# Mutating an antibody against S-adenosylmethionine decarboxylase proenzyme

How does an antibody hold a surface where charged and oily groups lie side by side? This site on bacterial S-adenosylmethionine decarboxylase proenzyme mixes glutamate-rich loops and helices with aromatic side chains and a strand bearing an arginine between valines. Covering the nonpolar parts risks taking water away from the neighbouring charges.

Every structure and every effect on binding described here comes from calculation, not experiment.

Target sequence: MRAFREWLSEDESGFPPSDGEEPSLGSHLLIELYGCEPRLLEQESSVGEAMREAAVKSEATVVATSFHEFQPYGVSGAVIIQESHYTIHTWPEHGYAAVDLFYCGGTVRVHRAVEVLQERFQPVRVKFLVVRRGLQSEVHR

Starting antibody variable domains: VH: QVQLVQSGAEVKKPGASVKVSCKASGYTFTTYNLHWVRQAPGQGLEWMGYISPKSGQTKYNEKFKGKATMTSDTSASTAYMELSSLRSDDTAVYYCARGTLTEPMLLIYWGQGTTVTVSS VL: DIVMTQSPSTLSASVGDRVTITCKASQSINDGLAWYQQKPGKAPKLLISDASTLQSGVPSRFSGSGSGTEFTLTISSLQPDDFATYFCQQIETAQTTFGQGTKLEIK

Computed backbone of the complex, before any changes:
């Protein structure tokens, strides 16, 4: 089982770190937001705006969005982008959010999406796992 | 490559104020929180708070609310901390320090420190 | 606030010794602990993040362990450059706190 990790590198252009050299169709960044301000995770309007901003600031092209606010609290939703999709599910009672940033192509600047998530949700720690999807050797097997 | 260069030492009288600066270079200033940490003579480290230069958001240690005011000037890549109503027990070295993208509380780079002396 | 308590407050040791410094949190902080080294007149230097992750450029004789409430910093074979004050910091909450420090002196 691979473990979530921190990114402590000073090289902003190096994010996300390579997890192998093999070409892939897309990159899937699984993000853990710990210690968020609970209030910032509660409303679909604010969570939806944060996720849309993350997509826009990462230079993705937004196609559609869908967000749902649960009772008693929590938000789940997605931003569909031409490059794939960004998704989130929040647990305000734990100050925690699980985020998926799945994207293809060379134009998405995903570190900018992470900057937006950090600013909008105020986590004390962010951990991530990079999964490369559609390894060329496997797709053309 | 990453540098945090602080303003010079200050000698102040009780009741005055002081504004310490921290000029950042070698990275994108708005990406990371900038923290302030105090160290009184012969004592340990006390976290005072941070500012997010992108939004101007601040978080203070409750002990320093009303005493410290943190601001930044993005065009100058500089963070500031102003201490008001100075007392002799505000005598300390004040450091700025930078967080990381995924560990905003982890202080990976530090300024050289600014000594503030408050004496009559 | 989470209180971080270091022990010992002062430690005397000789070059070549193995030394251990402990840090205790007043409540669980999972692995959210950092260790810093500070020499007189200088800013602190980050040694270890997340209890056990060695910072780039830090000698391998330094190691960290622990989780929950009890953490240790170990120097396997003390060098002259290692005589300094060491601080732990909990980074698990937005109100981050430091331990009071451990001064490592030449015996």
């Amino acid at each position: 089982m691979r473990a979530f990790r921190e990114w402590l590198s000073e090289d902003e252009s190096g994010f996300p770190p390579s997890d192998g050299e093999e070409p892939s169709l897309g990159s899937h960044l699984l993000i853990e937001l710990y210690g968020c301000e609970p209030r910032l995770l509660e409303q679909e309007s604010s969570v939806g705006e944060a996720m849309r901003e993350a997509a826009v600031k990462s230079e993705a092209t937004v196609v559609a969005t869908s967000f749902h606010e649960f009772q008693p609290y929590g938000v789940s939703g997605a931003v569909i982008i031409q490059e794939s999709h960004y998704t989130i599910h929040t647990w305000p009672e734990h100050g925690y959010a699980a985020v998926d940033l799945f994207y293809c192509g060379g134009t998405v600047r995903v570190h900018r999406a992470v900057e937006v998530l950090q600013e909008r949700f105020q986590p004390v720690r962010v951990k991530f796992l990079v999964v490369r999807r559609g390894l060329q050797s496997e797709v053309h097997r | 490559q990453v540098q945090l260069v602080q303003s010079g030492a200050e000698v102040k009288k009780p009741g005055a104020s002081v504004k310490v600066s921290c000029k950042a270079s070698g990275y994108t200033f708005t990406t990371y929180n900038l923290h302030w940490v105090r160290q009184a003579p012969g004592q340990g480290l006390e976290w005072m708070g941070y500012i997010s230069p992108k939004s101007g958001q601040t978080k203070y240690n409750e002990k320093f609310k009303g005493k410290a005011t943190m601001t930044s000037d993005t065009s100058a890549s500089t963070a500031y901390m102003e201490l008001s109503s100075l007392r002799s027990d505000d005598t300390a070295v004040y450091y700025c320090a930078r967080g990381t993208l995924t560990e905003p509380m982890l202080l990976i780079y530090w300024g050289q420190g600014t000594t503030v002396t408050v004496s009559s | 606030d989470i209180v971080m308590t270091q022990s010992p407050s002062t430690l005397s040791a000789s070059v070549g010794d193995r030394v251990t410094i402990t840090c205790k949190a007043s409540q669980s902080i999972n692995d959210g602990l950092a260790w810093y080294q500070q020499k007189p007149g200088k800013a602190p230097k980050l040694l270890i993040s997340d209890a056990s992750t060695l910072q780039s450029g830090v000698p391998s004789r330094f190691s960290g362990s622990g989780s929950g409430t009890e953490f240790t910093l170990t120097i396997s074979s003390l060098q002259p450059d290692d005589f300094a004050t060491y601080f732990c910091q909990q980074i698990e909450t937005a109100q981050t706190t430091f331990g009071q420090g451990t001064k490592l002196e030449i015996k």

Residues are numbered sequentially along each chain. Each step mutates the working design, meaning the best design so far.

## Step 1: heavy-chain Arg98→Tyr/Thr102→Glu, light-chain Ser49→Tyr/Ile91→Met

Should this combination be considered a gain-of-binding variant?

Prediction: No, it loses binding. Heavy-chain Tyr98 gives up the arginine's salt bridge to target Glu10. Heavy-chain Glu102 trades the threonine's contacts with target Trp7 for a salt bridge to Arg5 and packing against Phe128. Both light-chain positions only graze the target, before and after. No single mutation can be blamed, and the starting design stays.

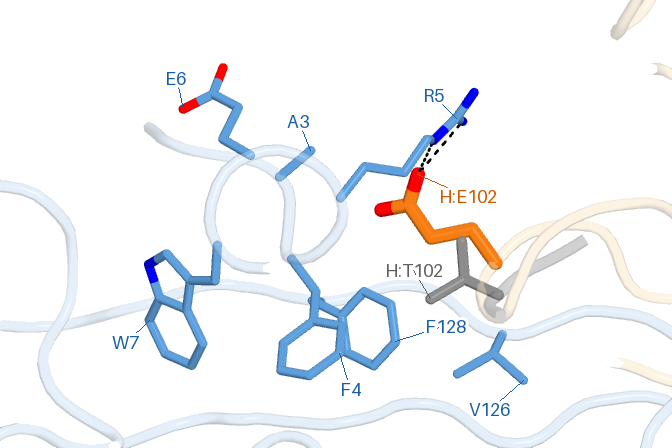
Heavy-chain Thr102→Glu near target Arg5, Trp7 and Phe128, with the old side chain gray, the new one orange and target residues blue. Each close-up shows one of several predicted models, with close polar atoms joined by dashes; the text follows the consensus of the predictions, so the two can differ.

## Step 2: heavy-chain Met105→Asp

Does Met105→Asp undermine what the working design already does well?

Prediction: Yes, severely, and it is dropped. The methionine, in the third heavy-chain binding loop (CDR-H3), rests against target Val124. The variant cannot be placed reliably, but a carboxylate is probably a poor partner for that nonpolar side chain.

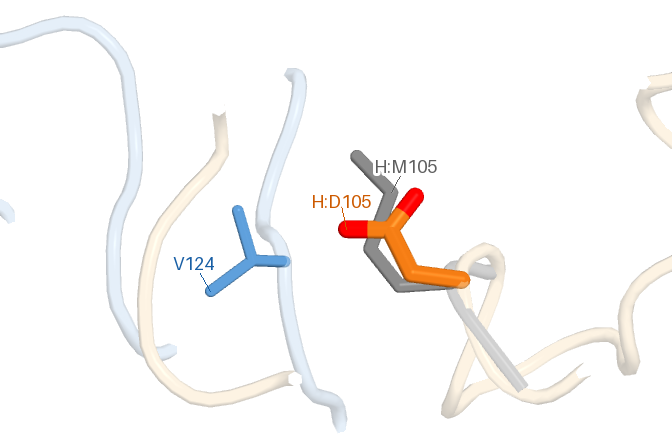
Heavy-chain Met105→Asp beside target Val124, with the variant laid onto the earlier design's pose.

## Step 3: heavy-chain Gln57→Ser/Thr102→Met/Glu103→Ile, light-chain Gln55→Trp

Would this variant outcompete the working design for the target?

Prediction: No, plausibly it would lose by a wide margin. Both original glutamines make only glancing contact, whereas heavy-chain Thr102 hydrogen-bonds to the target's Trp7 backbone and heavy-chain Glu103 pairs with target Arg125. Removing these polar groups may matter, but without a dependable structure the cause stays open. None of the mutations is kept.

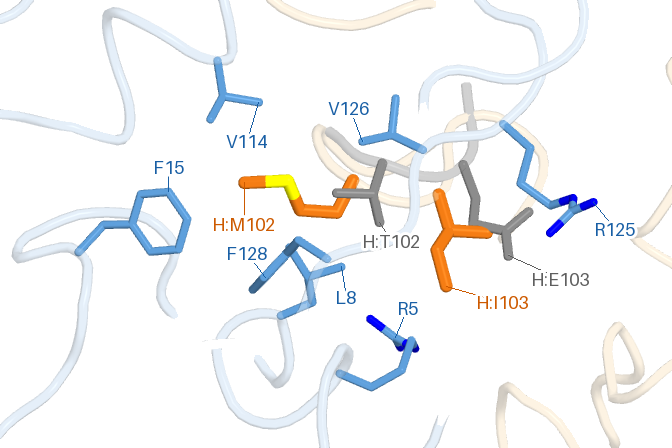
Heavy-chain Thr102→Met/Glu103→Ile with target Leu8, Arg125, Val126 and Phe128.

## Step 4: heavy-chain Thr102→Glu

How does the Thr102→Glu variant bind compared with the working design?

Prediction: It binds much more weakly, so threonine stays. That small residue nestles against target Trp7 and Val126 and hydrogen-bonds to their backbones. A longer, charged side chain may fit badly, though the variant's placement is uncertain. The milder loss in step 1 suggests that accompanying mutations alter its cost.

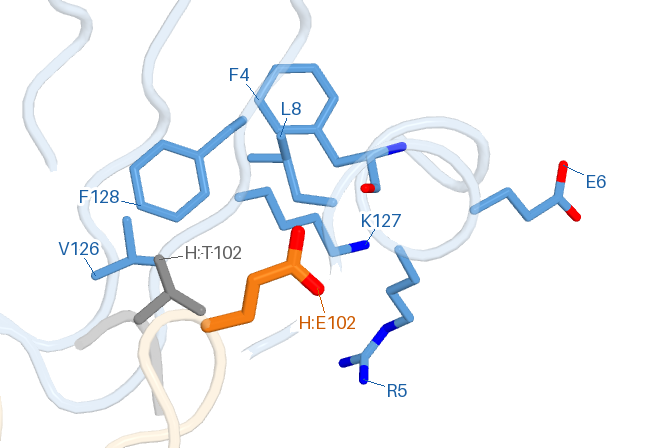
Heavy-chain Thr102→Glu among target Arg5, Glu6, Val126 and Phe128.

## Step 5: heavy-chain Leu101→Phe

Does Leu101→Phe reduce the antibody's affinity for the target?

Prediction: No, it raises it. Leucine contacts target Trp7, Val114 and Glu115. Phenylalanine keeps these, reaches Glu12 and Phe15, and adds a hydrogen bond from its backbone to target Gln118. The broad ring seems to fill the space between the target's loop and helix more completely. Phe101 joins the working design.

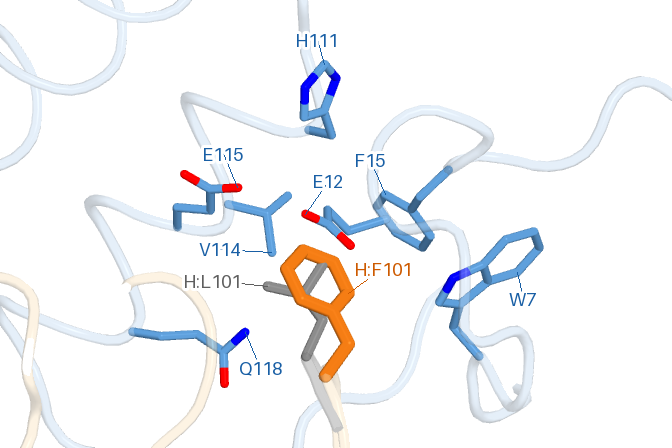
Heavy-chain Leu101→Phe with target Trp7, Glu12, Phe15, Val114, Glu115 and Gln118.

## Step 6: heavy-chain Glu103→Arg

Is binding impaired by Glu103→Arg?

Prediction: Yes, greatly, and the working design is unchanged. The glutamate lies against both target Glu6 and Arg125, so either charge here has a like-charged neighbour. No reliable pose emerges for the variant, leaving repulsion from Arg125 in this version of the loop only a possibility.

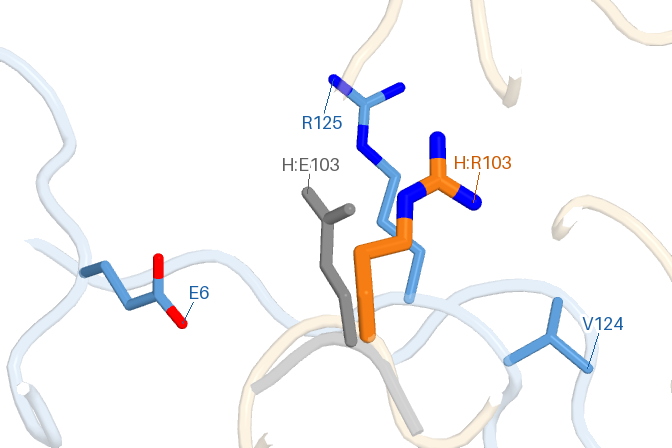
Heavy-chain Glu103→Arg near target Glu6, Val124 and Arg125.

## Step 7: heavy-chain Glu103→Lys

Should Glu103→Lys be considered a gain-of-binding mutation?

Prediction: No, it loses binding and is set aside. Lysine only brushes target Glu6 and Val124, and the antibody shifts. Heavy-chain Thr102 gains contact with target Phe128, but heavy-chain Phe101 leaves target Glu12 and Phe15, and heavy-chain Tyr32 loses its hydrogen bond to that glutamate. The cost appears to spread beyond the mutated position.

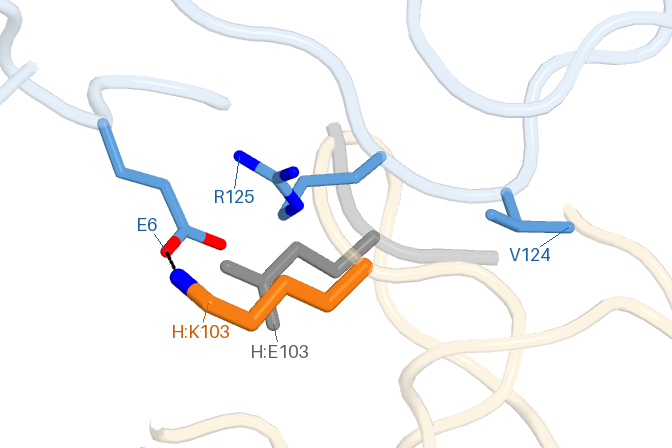
Heavy-chain Glu103→Lys near target Glu6, Val124 and Arg125.

## Step 8: heavy-chain Ser52→Phe

Does Ser52→Phe undermine the working design's hold on the target?

Prediction: Yes, badly, so serine remains. This CDR-H2 residue hydrogen-bonds to Glu119 on a target helix. Phenylalanine has no hydroxyl to offer and may crowd the helix, although there is no trustworthy structure to confirm it.

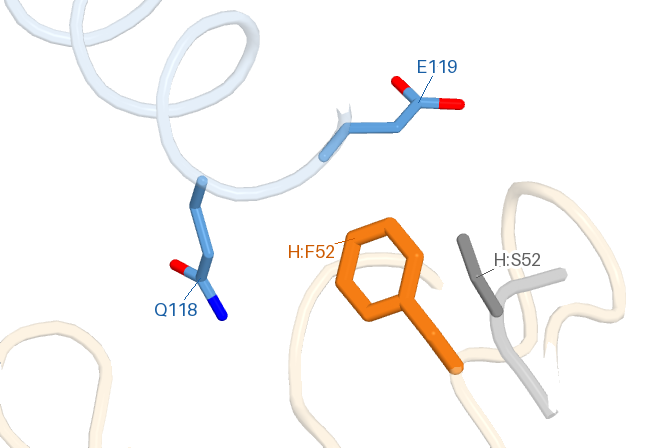
Heavy-chain Ser52→Phe beside target Gln118 and Glu119.

## Step 9: light-chain Ala94→Arg

Would the Ala94→Arg variant outcompete the working design?

Prediction: Yes, plausibly it would. The alanine, in CDR-L3, scarcely reaches target Val124. Arginine lies along target Gln122 and Val124, hydrogen-bonding to the Gln122 side chain and the backbones of Gln122 and Pro123. Its length and hydrogen-bond donors probably suit the carbonyls of this loop. Arg94 is carried forward.

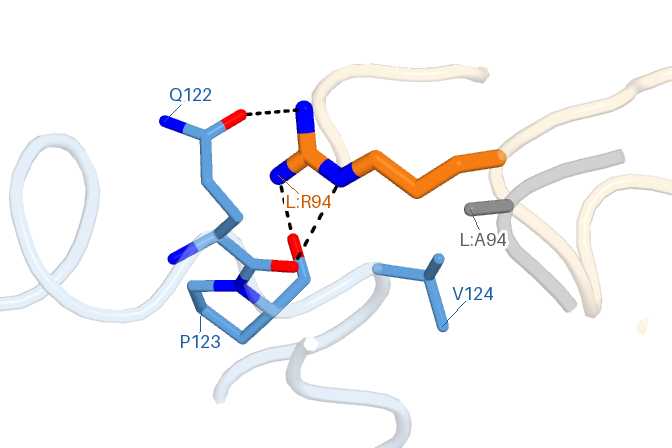
Light-chain Ala94→Arg with target Gln122, Pro123 and Val124.

## Step 10: heavy-chain Gln57→Arg/Gly99→Pro/Glu103→Arg/Pro104→Leu

How does this variant bind compared with the working design?

Prediction: It binds more tightly, and all four mutations are kept. Heavy-chain Arg57 turns a faint contact into a salt bridge with target Glu119. Heavy-chain Leu104 retains the proline's packing against target Val124, reaches Pro123 and forms a backbone hydrogen bond with Val124, perhaps using the amide hydrogen that proline lacks. Heavy-chain position 99 makes no stable contact either way.

Heavy-chain Arg103 still touches target Arg125, but like charges replace a salt bridge. Elsewhere, heavy-chain Asn33 and Lys54 gain bonds to target Gln122 and Glu53 respectively, while heavy-chain Met105 leaves Val124. No mutation can take sole credit, and given step 6, Arg103 may merely be tolerated in its new surroundings.

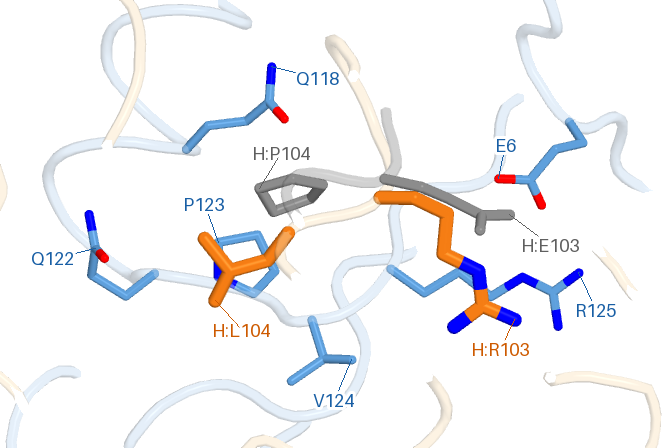
Heavy-chain Glu103→Arg/Pro104→Leu with target Glu6, Pro123, Val124 and Arg125.

## Step 11: heavy-chain Leu104→Asp

Does Leu104→Asp reduce affinity for the target?

Prediction: Yes, it reduces it, so leucine stays. Aspartate hardly meets target Pro123 and Val124, and the backbone hydrogen bond to Val124 disappears. Aspartate has an amide hydrogen too, so nonpolar packing may be what holds the backbone in place for that bond.

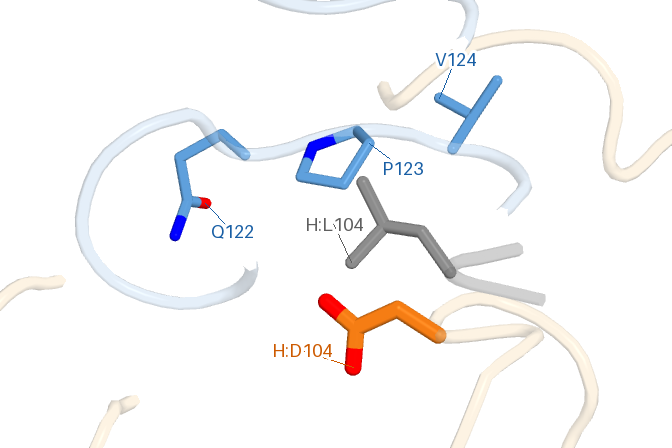
Heavy-chain Leu104→Asp beside target Gln122, Pro123 and Val124.

## Step 12: heavy-chain Ser52→Arg/Phe101→Trp/Arg103→Trp, light-chain Glu92→Leu

Is binding impaired by these mutations?

Prediction: Yes, heavily, and they are discarded. The antibody moves, and heavy-chain positions 52 and 103 lose hold of target Glu119 and Arg125 respectively. Heavy-chain Trp101 contacts only target Glu115 and Gln118, abandoning the loop from Trp7 to Phe15. Light-chain position 92 loses an already marginal contact. Added bulk may be responsible, but no mutation is tested alone.

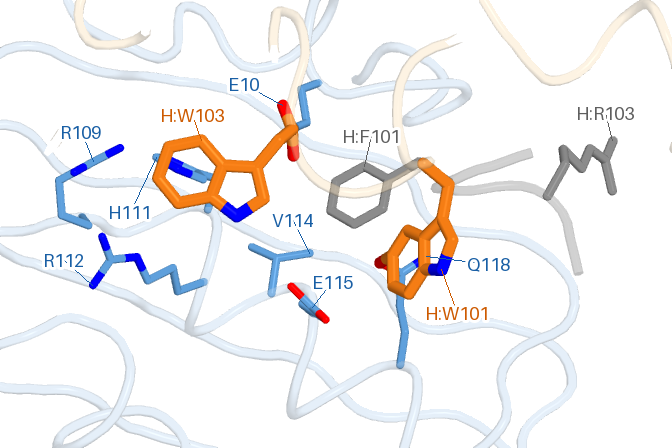
Heavy-chain Phe101→Trp/Arg103→Trp with target Glu10, Val114, Glu115 and Gln118.

## Step 13: heavy-chain Asn33→Asp/Ser52→Gly/Leu104→Ile/Ile108→Leu

Does this set count as a gain-of-binding variant?

Prediction: No, it loses binding and is not adopted. Heavy-chain positions 33 and 52 lose their hydrogen bonds to target Gln122 and Glu119, and heavy-chain position 108 comes away from target Glu10. Heavy-chain Ile104 holds target Val124 but not Pro123. In the shifted pose, heavy-chain Arg57 picks up target Gln122, apparently without making up the difference.

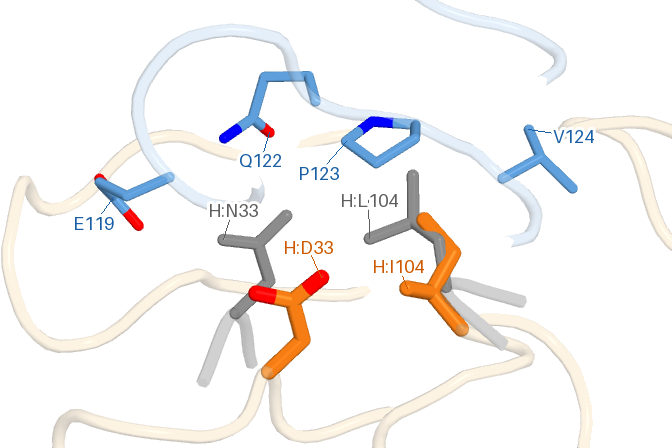
Heavy-chain Asn33→Asp/Leu104→Ile with target Glu119, Gln122, Pro123 and Val124.

## Step 14: heavy-chain Phe101→Leu/Ile108→Ala, light-chain Glu92→Tyr/Arg94→Gly

Do these mutations undermine what the working design does well?

Prediction: Yes, severely, and none is retained. The pose changes: heavy-chain Leu101 keeps only target Phe15 and the bond to Gln118, while heavy-chain Ala108 no longer reaches target Glu10. Light-chain Gly94 forfeits the arginine's current salt bridge to target Glu37 and its bonds to the Gly35 and Gln122 backbones. Light-chain position 92 stays peripheral. Shortening side chains on both chains probably compounds the loss.

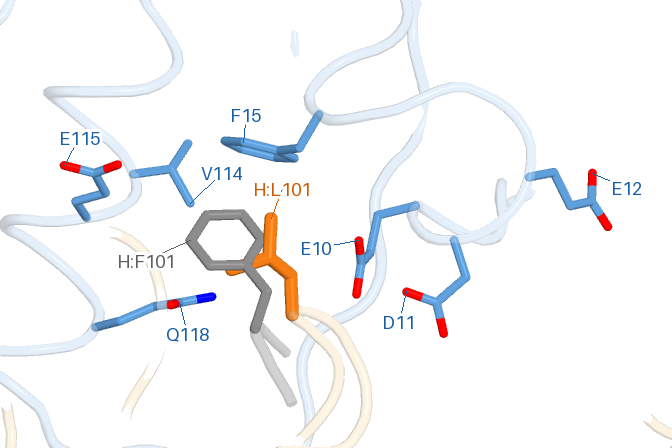
Heavy-chain Phe101→Leu with target Glu12, Phe15, Val114 and Gln118.

## Step 15: heavy-chain Phe101→Leu

Would a variant with Phe101→Leu alone outcompete the working design?

Prediction: No, plausibly it would lose, so phenylalanine stays. Leucine engages only target Gln118, giving up the packing against Trp7, Asp11, Glu12, Phe15, Val114 and Glu115 and a backbone bond to Glu10. This agrees with step 5, and the larger loss in step 14 suggests that the other mutations there add harm of their own.

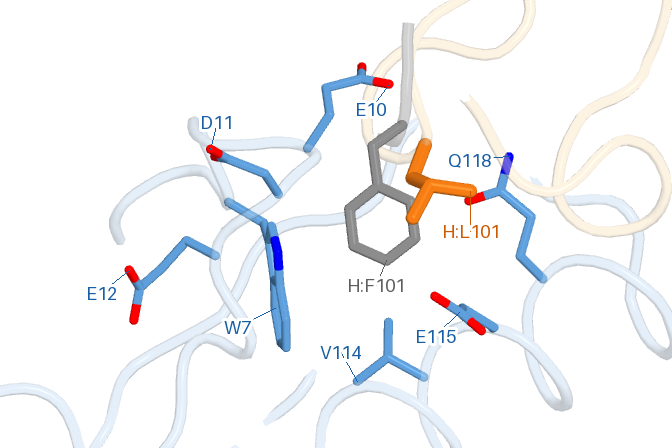
Heavy-chain Phe101→Leu with target Trp7, Glu10, Glu115 and Gln118.

## Which design comes out ahead?

The design from step 10 is the overall best, predicted to bind far better than the start, with a confidently modelled interface. It carries heavy-chain Gln57→Arg/Gly99→Pro/Leu101→Phe/Glu103→Arg/Pro104→Leu and light-chain Ala94→Arg.

Final sequence: VH: QVQLVQSGAEVKKPGASVKVSCKASGYTFTTYNLHWVRQAPGQGLEWMGYISPKSGRTKYNEKFKGKATMTSDTSASTAYMELSSLRSDDTAVYYCARPTFTRLMLLIYWGQGTTVTVSS VL: DIVMTQSPSTLSASVGDRVTITCKASQSINDGLAWYQQKPGKAPKLLISDASTLQSGVPSRFSGSGSGTEFTLTISSLQPDDFATYFCQQIETRQTTFGQGTKLEIK

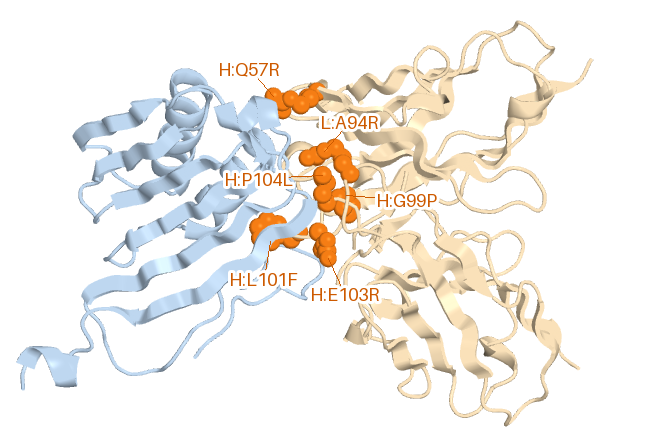
The whole final complex, with the target pale blue, the antibody pale orange and side chains that differ from the start as orange spheres.

## What does this target want from a binder?

The predictions favor a closely packed CDR-H3. On the heavy chain, that means phenylalanine at 101 against target Trp7, Phe15 and Val114, a small hydrogen-bonding threonine at 102 beside target Trp7 and Val126, and nonpolar leucine at 104 against target Pro123 and Val124.

Around that core they favor hydrogen-bond donors and positive charges: light-chain Arg94 reaching target Glu37 and Gln122, and heavy-chain Ser52 and Arg57 meeting target Glu119, though Arg57 is tested only in combination.

They disfavor acidic side chains at heavy-chain 102, 104 and 105, and bulk at heavy-chain 52. Positive charge at heavy-chain 103, beside target Arg125, calls for caution: it weakens predicted binding when introduced alone and appears in an improved design only alongside other mutations.